The site on this MerR family transcriptional regulator from Thermotogota mixes greasy and charged chemistry. A loop places proline, methionine and isoleucine among acidic side chains, a lysine and exposed backbone groups, while nearby strands present phenylalanine and leucines. A binder has to cover the nonpolar surface without leaving polar groups cut off from both water and partners.

Target sequence: MEDRRKPSKEKASRPIPPDEANMPKFIISVAAKMLQLHPQTLRQYEKRGYVTPFRLGNLRLYSERDIHTINRIKELADEGIPTNGIDRILALERRIEELERLLEAYEIEIVSLKNRIRKEVPPLPVKIEVKSYEFQFYGESSKEEDEDTR

Starting minibinder, 73 residues: DDDDLISAQELIRVLSIIAPEDEGFKQARKSLAEVNEEFSYKQAIELLEYYKKYLEAKGMDTDKAEEFIEALR

A model of the two together, with the target as the first chain:
Amino acid sequence: MEDRRKPSKEKASRPIPPDEANMPKFIISVAAKMLQLHPQTLRQYEKRGYVTPFRLGNLRLYSERDIHTINRIKELADEGIPTNGIDRILALERRIEELERLLEAYEIEIVSLKNRIRKEVPPLPVKIEVKSYEFQFYGESSKEEDEDTR
Amino acid sequence: DDDDLISAQELIRVLSIIAPEDEGFKQARKSLAEVNEEFSYKQAIELLEYYKKYLEAKGMDTDKAEEFIEALR
């Protein structure tokens, strides 16, 4: 079914952090060469709103995020997804990135709060096992598949 | 003022002072080196504000970037 040898980027599951990826640093000729596109195509993508490079006078400075977005568009187009589908997918992927960043921030804050609680009160037993939520989701504890459960 | 302009070469020098060994700053300097253009102080400030955010995200010192931004205001 999938003959995809896994894109080589699958092994690098987390490239540059989003804040670092937003640095405008590539002029249009460099960005076009990196993307194997004509510069006019990049300008069309800007007009369509897919990327918003930083404007410095007559220069357009693209970021690594801009490069990634355009590569993603090319991948989706190669899969046969029509333009309005590509637009929706990109918007959802941006939302997922935002939520992932927020989750990382909360995880850091949770660790900080746990360290403060440990200093102020004795450790408490873990009250909730997140790993068991699958069984709760199915209700009867999946009793068909656990006939010999104790 | 309308006569307040900074050249691409002057911006390259500013970026070399702020974070000379940073790979993002190296790429930005390479990009600026390919043009022979002048920019308003307002445009340069906008760019440096982006670069300050980049430095903050990497946990790097932003004092020099802020000093240049204030000097252009």

At the start, the binder's second helix lies along target Met23 to Ile27, and its third helix reaches from target Leu56 and Phe54 across Pro24 to Asp19. All structures and binding effects here are model predictions, so experiments could show something different. In each step a script applies one or more swaps to the template, meaning the best design so far. Swaps always refer to binder positions.

## Step 1: L11K/E34I/Q43N/L47W

The predicted effect of L11K/E34I/Q43N/L47W is strongly negative. The variant has no reliable modelled placement, so its contacts cannot be read. In the template, binder Leu47 sits against target Pro24 and Phe54. Tryptophan may be too large there, though any of the other swaps could contribute.

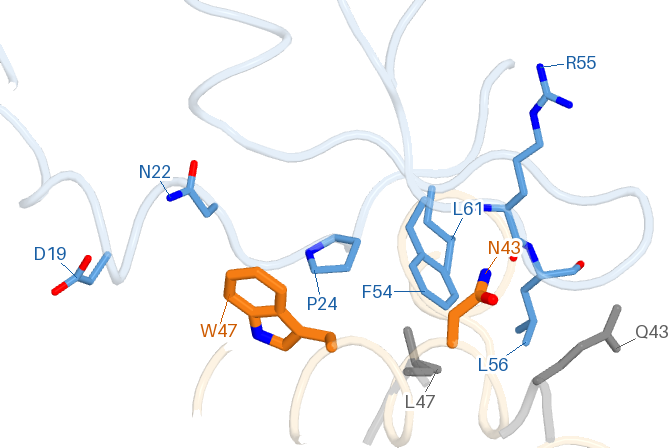
L47W and Q43N, laid onto the earlier pose near target Pro24, Phe54 and Leu56, with old side chains gray, new ones orange and target residues blue. Only one of the repeated predictions is pictured each time, with dashes for its possible hydrogen bonds; the text counts only contacts that most of the models share.

## Step 2: G24W/A28W

G24W/A28W comes out far behind in the prediction. Binder Gly24 and Ala28, on the second helix, only graze target Met23 and Lys25. With tryptophan at both, the model finds no dependable complex. Light contact need not mean spare room, and the rings probably crowd the target loop.

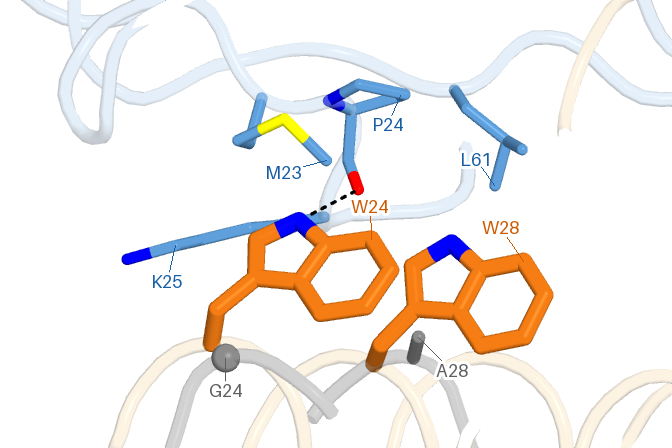
G24W and A28W beside target Met23, Pro24, Lys25 and Leu61.

## Step 3: Q43M/Y54F

With Q43M/Y54F, predicted affinity is about unchanged, and the starting design remains the template. Binder Phe54 keeps the tyrosine's contacts with target Glu20 and Met23 and adds Pro18, Asn22 and Pro24, while binder Met43 extends to target Gly57. Elsewhere, contacts with target Ile27 and Phe54 and a hydrogen bond to the Asn58 backbone drop away, possibly cancelling the gains.

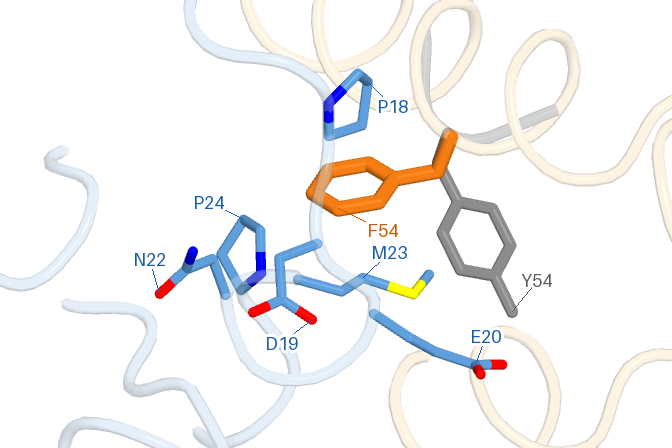
Y54F near target Pro18, Glu20 and Met23, with the old binder laid onto the new pose.

## Step 4: A28L/Y50W/K53R/Y54F

A28L/Y50W/K53R/Y54F is superior by the score and becomes the template. Binder Tyr50 lay against target Pro24 and Phe54, whereas the broader Trp50 covers Pro18, Asn22, Met23 and Pro24. One helical turn along, binder Phe54 meets target Pro18, Asp19, Glu20 and Met23. Binder Leu28 reaches target Lys25 and Leu61, and Arg53 brushes target Pro18.

Aromatic faces pair well with proline rings and methionine, so better coverage of this loop is a plausible explanation. No single swap can take the credit.

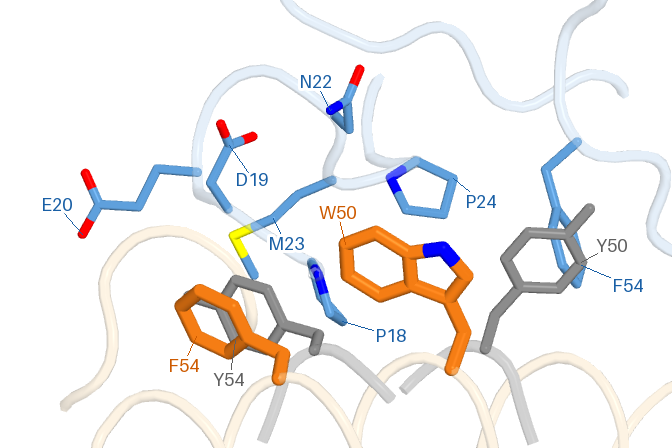
Y50W and Y54F with target Pro18, Asn22, Met23 and Pro24.

## Step 5: E46V

Predicted affinity is lower with E46V. Binder Glu46, on the third helix, only skims target Phe54. Valine rests against that ring, and binder Trp50 now does too, so the contacts do not explain the loss. Valine's poor fit to helical backbones is one possible cause.

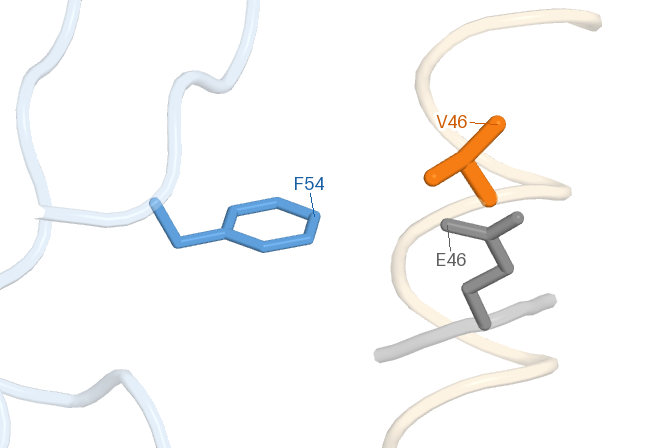
E46V next to target Phe54.

## Step 6: L28Q/A44W/W50K/R53F

L28Q/A44W/W50K/R53F is far inferior by the score, and its placement is too uncertain to interpret. Lysine removes the binder's Trp50 ring from target Pro18, Met23 and Pro24, while tryptophan adds bulk at binder position 44, near target Leu56. Either could be damaging, but neither is separated from the other swaps.

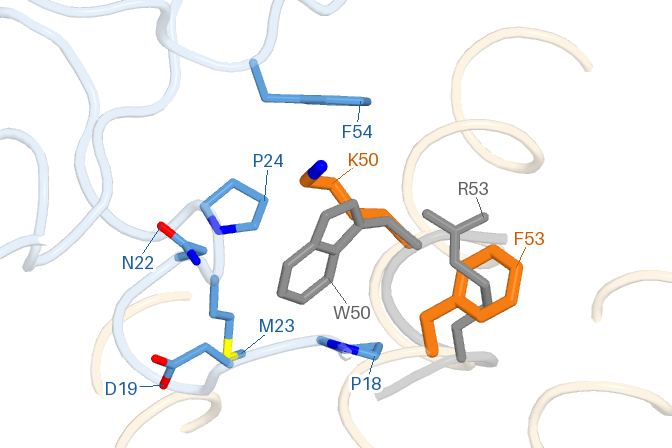
W50K and R53F near target Pro18, Met23 and Pro24.

## Step 7: S31N/A57R

S31N/A57R comes out level in the prediction and is not carried forward. Binder Asn31 preserves serine's hydrogen bonds to the backbone of target Lys25 and Ile27 and adds contact with Phe26. Binder Arg57 reaches target Pro18 and Asp19. The extra contact brings no clear benefit in this combination.

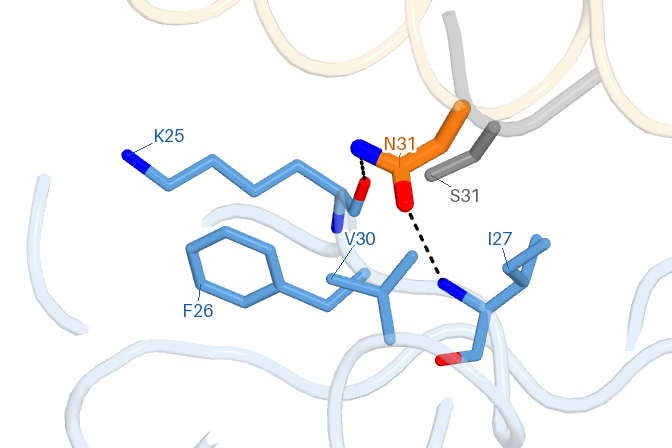
S31N beside target Lys25, Phe26, Ile27 and Val30.

## Step 8: S31M/K58Y

For S31M/K58Y, predicted affinity is much lower, and no trustworthy bound arrangement emerges. Methionine cannot replace the hydrogen bonds from binder Ser31 to the backbone of target Lys25 and Ile27, and it needs more space. That seems the likelier problem, since binder Lys58 hardly meets target Glu20, but the tyrosine is not ruled out.

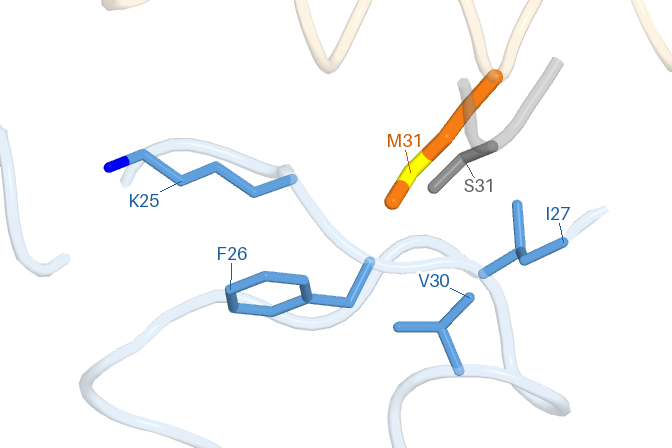
S31M with target Lys25, Phe26 and Ile27.

## Step 9: G24R/L28I/F39Y/W50L

G24R/L28I/F39Y/W50L has a strongly negative predicted effect. The model cannot settle on a complex. Leucine offers less surface than binder Trp50 to the target's Pro18 to Pro24 stretch, and arginine at binder position 24 may crowd target Met23 and Lys25. Both ideas are inferences from the template's contacts.

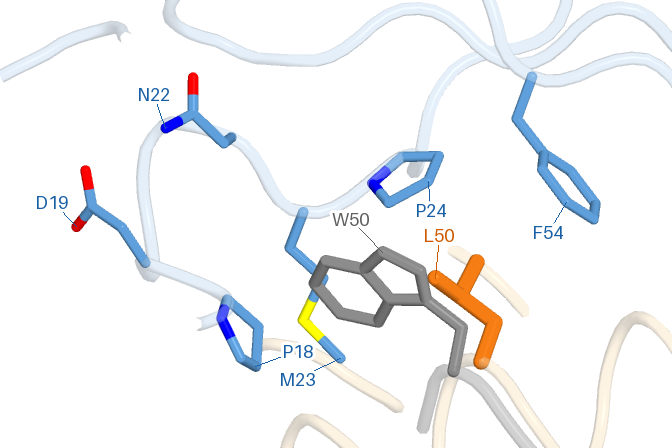
W50L near target Pro18, Asn22, Met23 and Pro24.

## Step 10: D22F/F39Y

The prediction puts D22F/F39Y far behind. Binder Phe22, in a loop, gains contact with target Glu20 and Met23. On the binder's strand, however, Phe39 touched both target Leu56 and Leu59, and Tyr39 keeps only Leu56. Binder Val35 also loses target Ile27. A hydroxyl may suit this leucine patch poorly, although the new ring beside target Glu20 could also be costly.

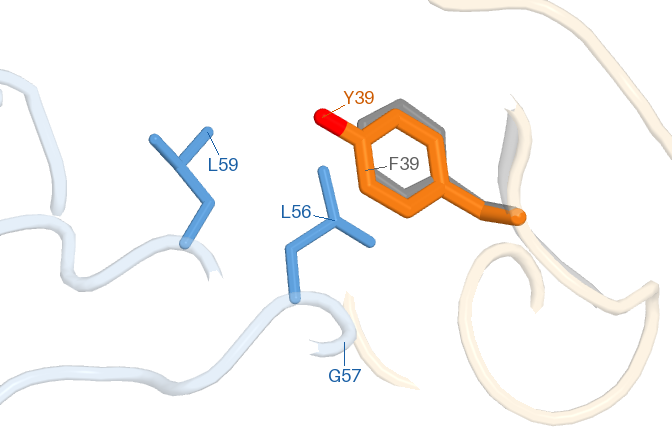
F39Y by target Leu56, Gly57 and Leu59, with the old binder laid onto the new pose.

## Step 11: L28A

L28A is about equal by the score, so the template keeps Leu28. Alanine still meets target Lys25 but gives up Leu61, which binder Leu47 picks up. Binder Phe25 gains target Met23, and binder Gln27 hydrogen-bonds to target Lys25. Neighbours appear to compensate, suggesting that leucine is not essential to the gain in step 4.

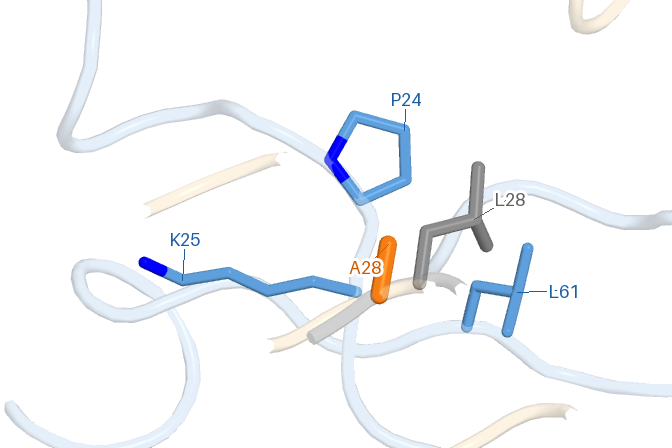
L28A beside target Pro24, Lys25 and Leu61.

## Step 12: A57R

The predicted effect of A57R alone is positive, and the swap joins the template. Binder Ala57, late in the third helix, scarcely reached target Pro18. Arginine lies along Pro18 and Asp19, and binder Trp50 gains target Phe54.

A long, positive side chain plausibly suits a proline next to an acid, although no salt bridge is modelled. The same contacts appeared in step 7 without a gain, so the benefit seems to depend on the accompanying sequence.

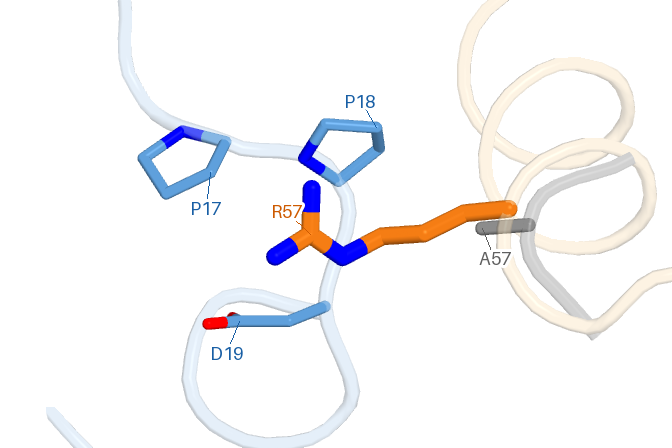
A57R with target Pro17, Pro18 and Asp19.

## Step 13: D22Y/W50Y/Y51L/F54W

Predicted affinity is far lower for D22Y/W50Y/Y51L/F54W. Binder Tyr50 retains target Phe54 but lets go of the loop. Binder Leu51 makes no steady contact, where Tyr51 covered target Met23 and Pro24 and bonded to the Pro24 backbone. Binder Trp54 stays on the loop but loses target Pro18.

Target Glu20 gains a hydrogen bond from binder Tyr22 and a salt bridge from binder Lys58. These apparently cannot make up for uncovering the prolines.

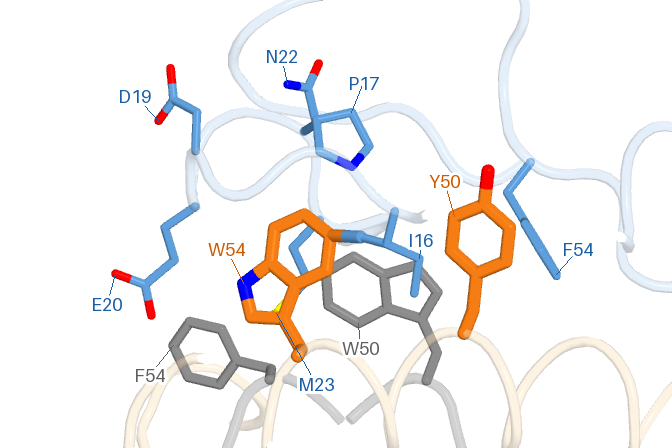
F54W and W50Y near target Asp19, Glu20, Met23 and Phe54.

## Step 14: G24Q/L28Q

By the score, G24Q/L28Q is far inferior. Binder Gln24 hydrogen-bonds to target Lys25, and binder Gln28 bonds to the target Pro24 backbone while giving up leucine's contacts with Lys25 and Leu61. Binder Tyr51 loses both its bond and its ring contact with Pro24. The glutamines seem to displace an existing interaction, so their new bonds may come at a high price.

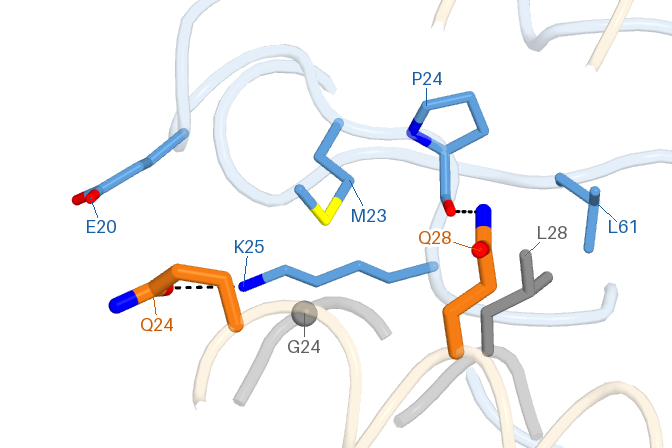
L28Q and G24Q among target Met23, Pro24, Lys25 and Leu61.

## Step 15: S31N/E34L

S31N/E34L comes out ahead in the prediction, and both swaps enter the template. Binder Asn31 keeps the bonds to the backbone of target Lys25 and Ile27 and now nestles against Lys25, Phe26 and Val30 as well as Ile27. Binder Leu34 rests on target Ile27, which glutamate only grazed, and binder Phe25 regains target Met23.

Leucine is a natural partner for an exposed isoleucine. Since S31N brought no evident gain in step 7, Leu34 or the pairing may be responsible, but neither swap is tested alone.

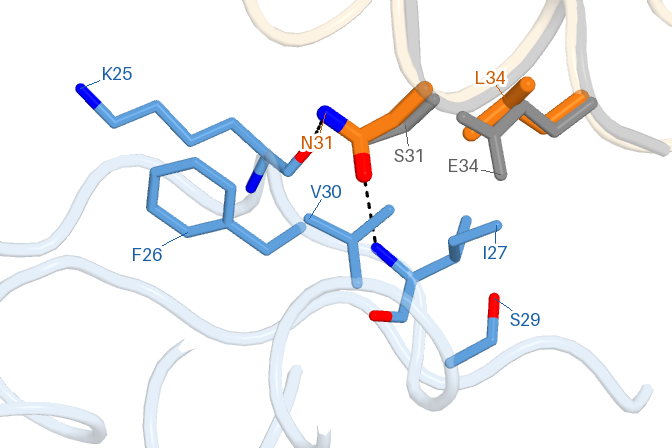
S31N and E34L with target Lys25, Phe26, Ile27 and Val30.

## Step 16: E46K/Y51F

The predicted effect of E46K/Y51F is neutral, and the template stands. Binder Phe51 loses the hydrogen bond to the target Pro24 backbone but still covers Met23 and Pro24, while binder Lys46 leans on target Phe54. The ring at position 51 may therefore matter more than its hydroxyl, unless the lysine masks a loss.

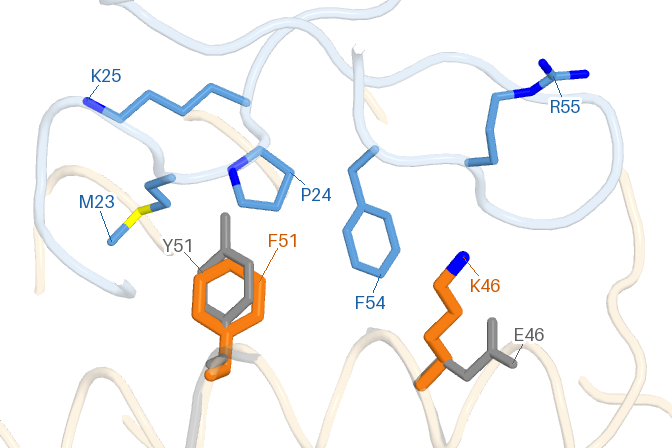
Y51F and E46K near target Met23, Pro24 and Phe54.

## Step 17: E38S

E38S leaves predicted affinity essentially where it was and is not kept. Neither glutamate nor serine at this binder strand position makes lasting contact with the target, which fits the lack of change.

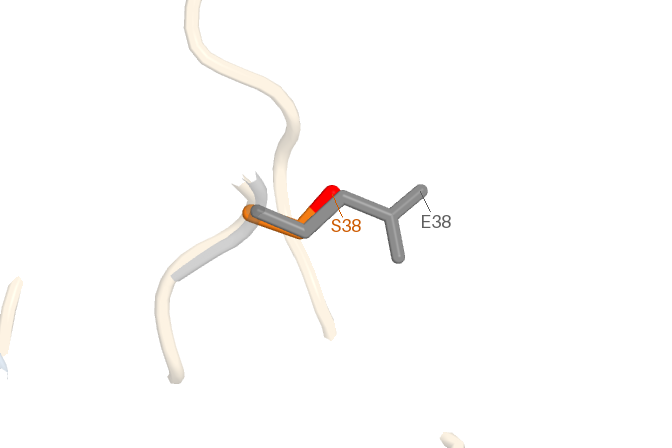
E38S, with no target residue close enough to be drawn.

## Step 18: N31G/F54R

N31G/F54R falls far behind in the prediction, with no credible docked structure. Glycine removes the binder side chain that bonds to the backbone of target Lys25 and Ile27, and may loosen the helix. Arginine replaces the binder ring lying on target Pro18 and Met23. Any attraction to target Asp19 and Glu20 is apparently too little to rescue the pair.

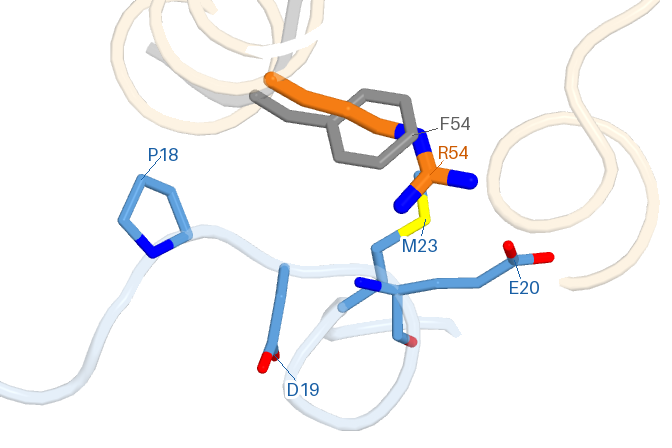
F54R, laid onto the earlier pose beside target Pro18, Asp19, Glu20 and Met23.

## Step 19: E37W/A44L

With E37W/A44L, the predicted effect is strongly negative. Binder Trp37, in a loop, meets target Asn58, while binder Leu44 makes no more than alanine's glancing contact with target Leu56. Farther away, binder Tyr51 loses its hold on target Met23 and Pro24, including the hydrogen bond. Added bulk may shift the third helix, though which swap would do so is unresolved.

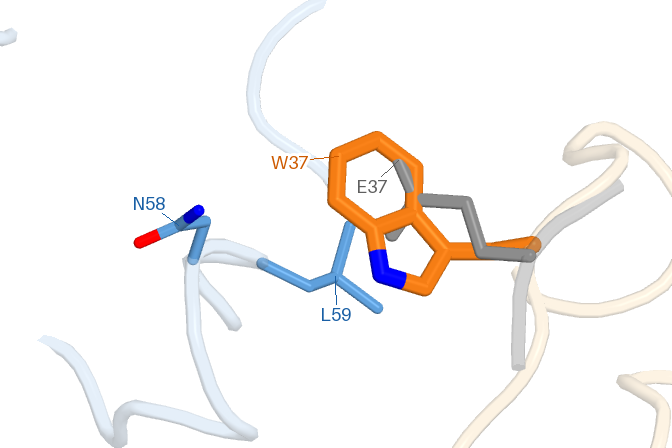
E37W beside target Asn58 and Leu59.

## What this target wants

The best design overall is the template from step 15, carrying A28L/S31N/E34L/Y50W/K53R/Y54F/A57R. It is far superior to the start by the score, and its interface is modelled with confidence.

Final sequence: DDDDLISAQELIRVLSIIAPEDEGFKQLRKNLALVNEEFSYKQAIELLEWYKRFLERKGMDTDKAEEFIEALR

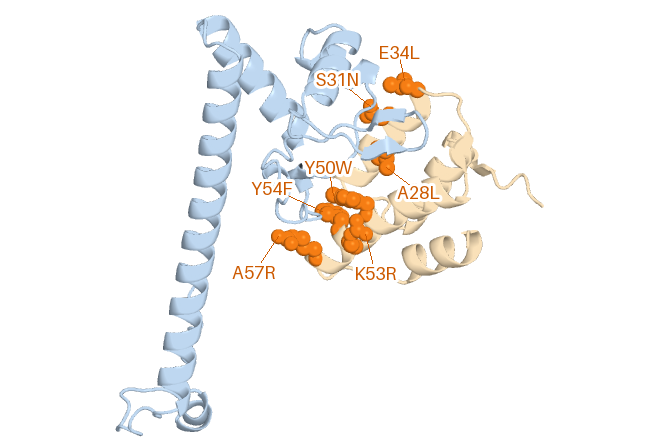
The whole final complex, with the target pale blue, the binder pale orange and side chains that differ from the start as orange spheres.

The predictions favor an aromatic face on the binder's third helix, with Trp50, Tyr51 and Phe54 covering the target loop around Pro18, Met23 and Pro24. Phenylalanine appears tolerable at binder position 51. At the edge of that face, they favor Arg57 alongside target Pro18 and Asp19, the only gain traced to a single swap.

On the second helix, they favor a compact hydrogen-bonding side chain at position 31, serine or asparagine, facing the backbone of target Lys25 and Ile27. The best combination pairs Asn31 with Leu34 on target Ile27, while binder position 28 accepts alanine or leucine. Nonpolar binder Val35, Phe39 and Leu47 complete the interface over target Leu59, Leu56 and Phe54.

The predictions disfavor valine at binder position 46. They also disfavor variants that enlarge Gly24 or Ala44, put a ring at position 22, add a hydroxyl to Phe39, remove hydrogen bonding at 31, or take the rings from 50, 51 or 54, although all of these come from combined swaps. New polar contacts are not expected to pay when they come with the loss of aromatic cover over target Pro24.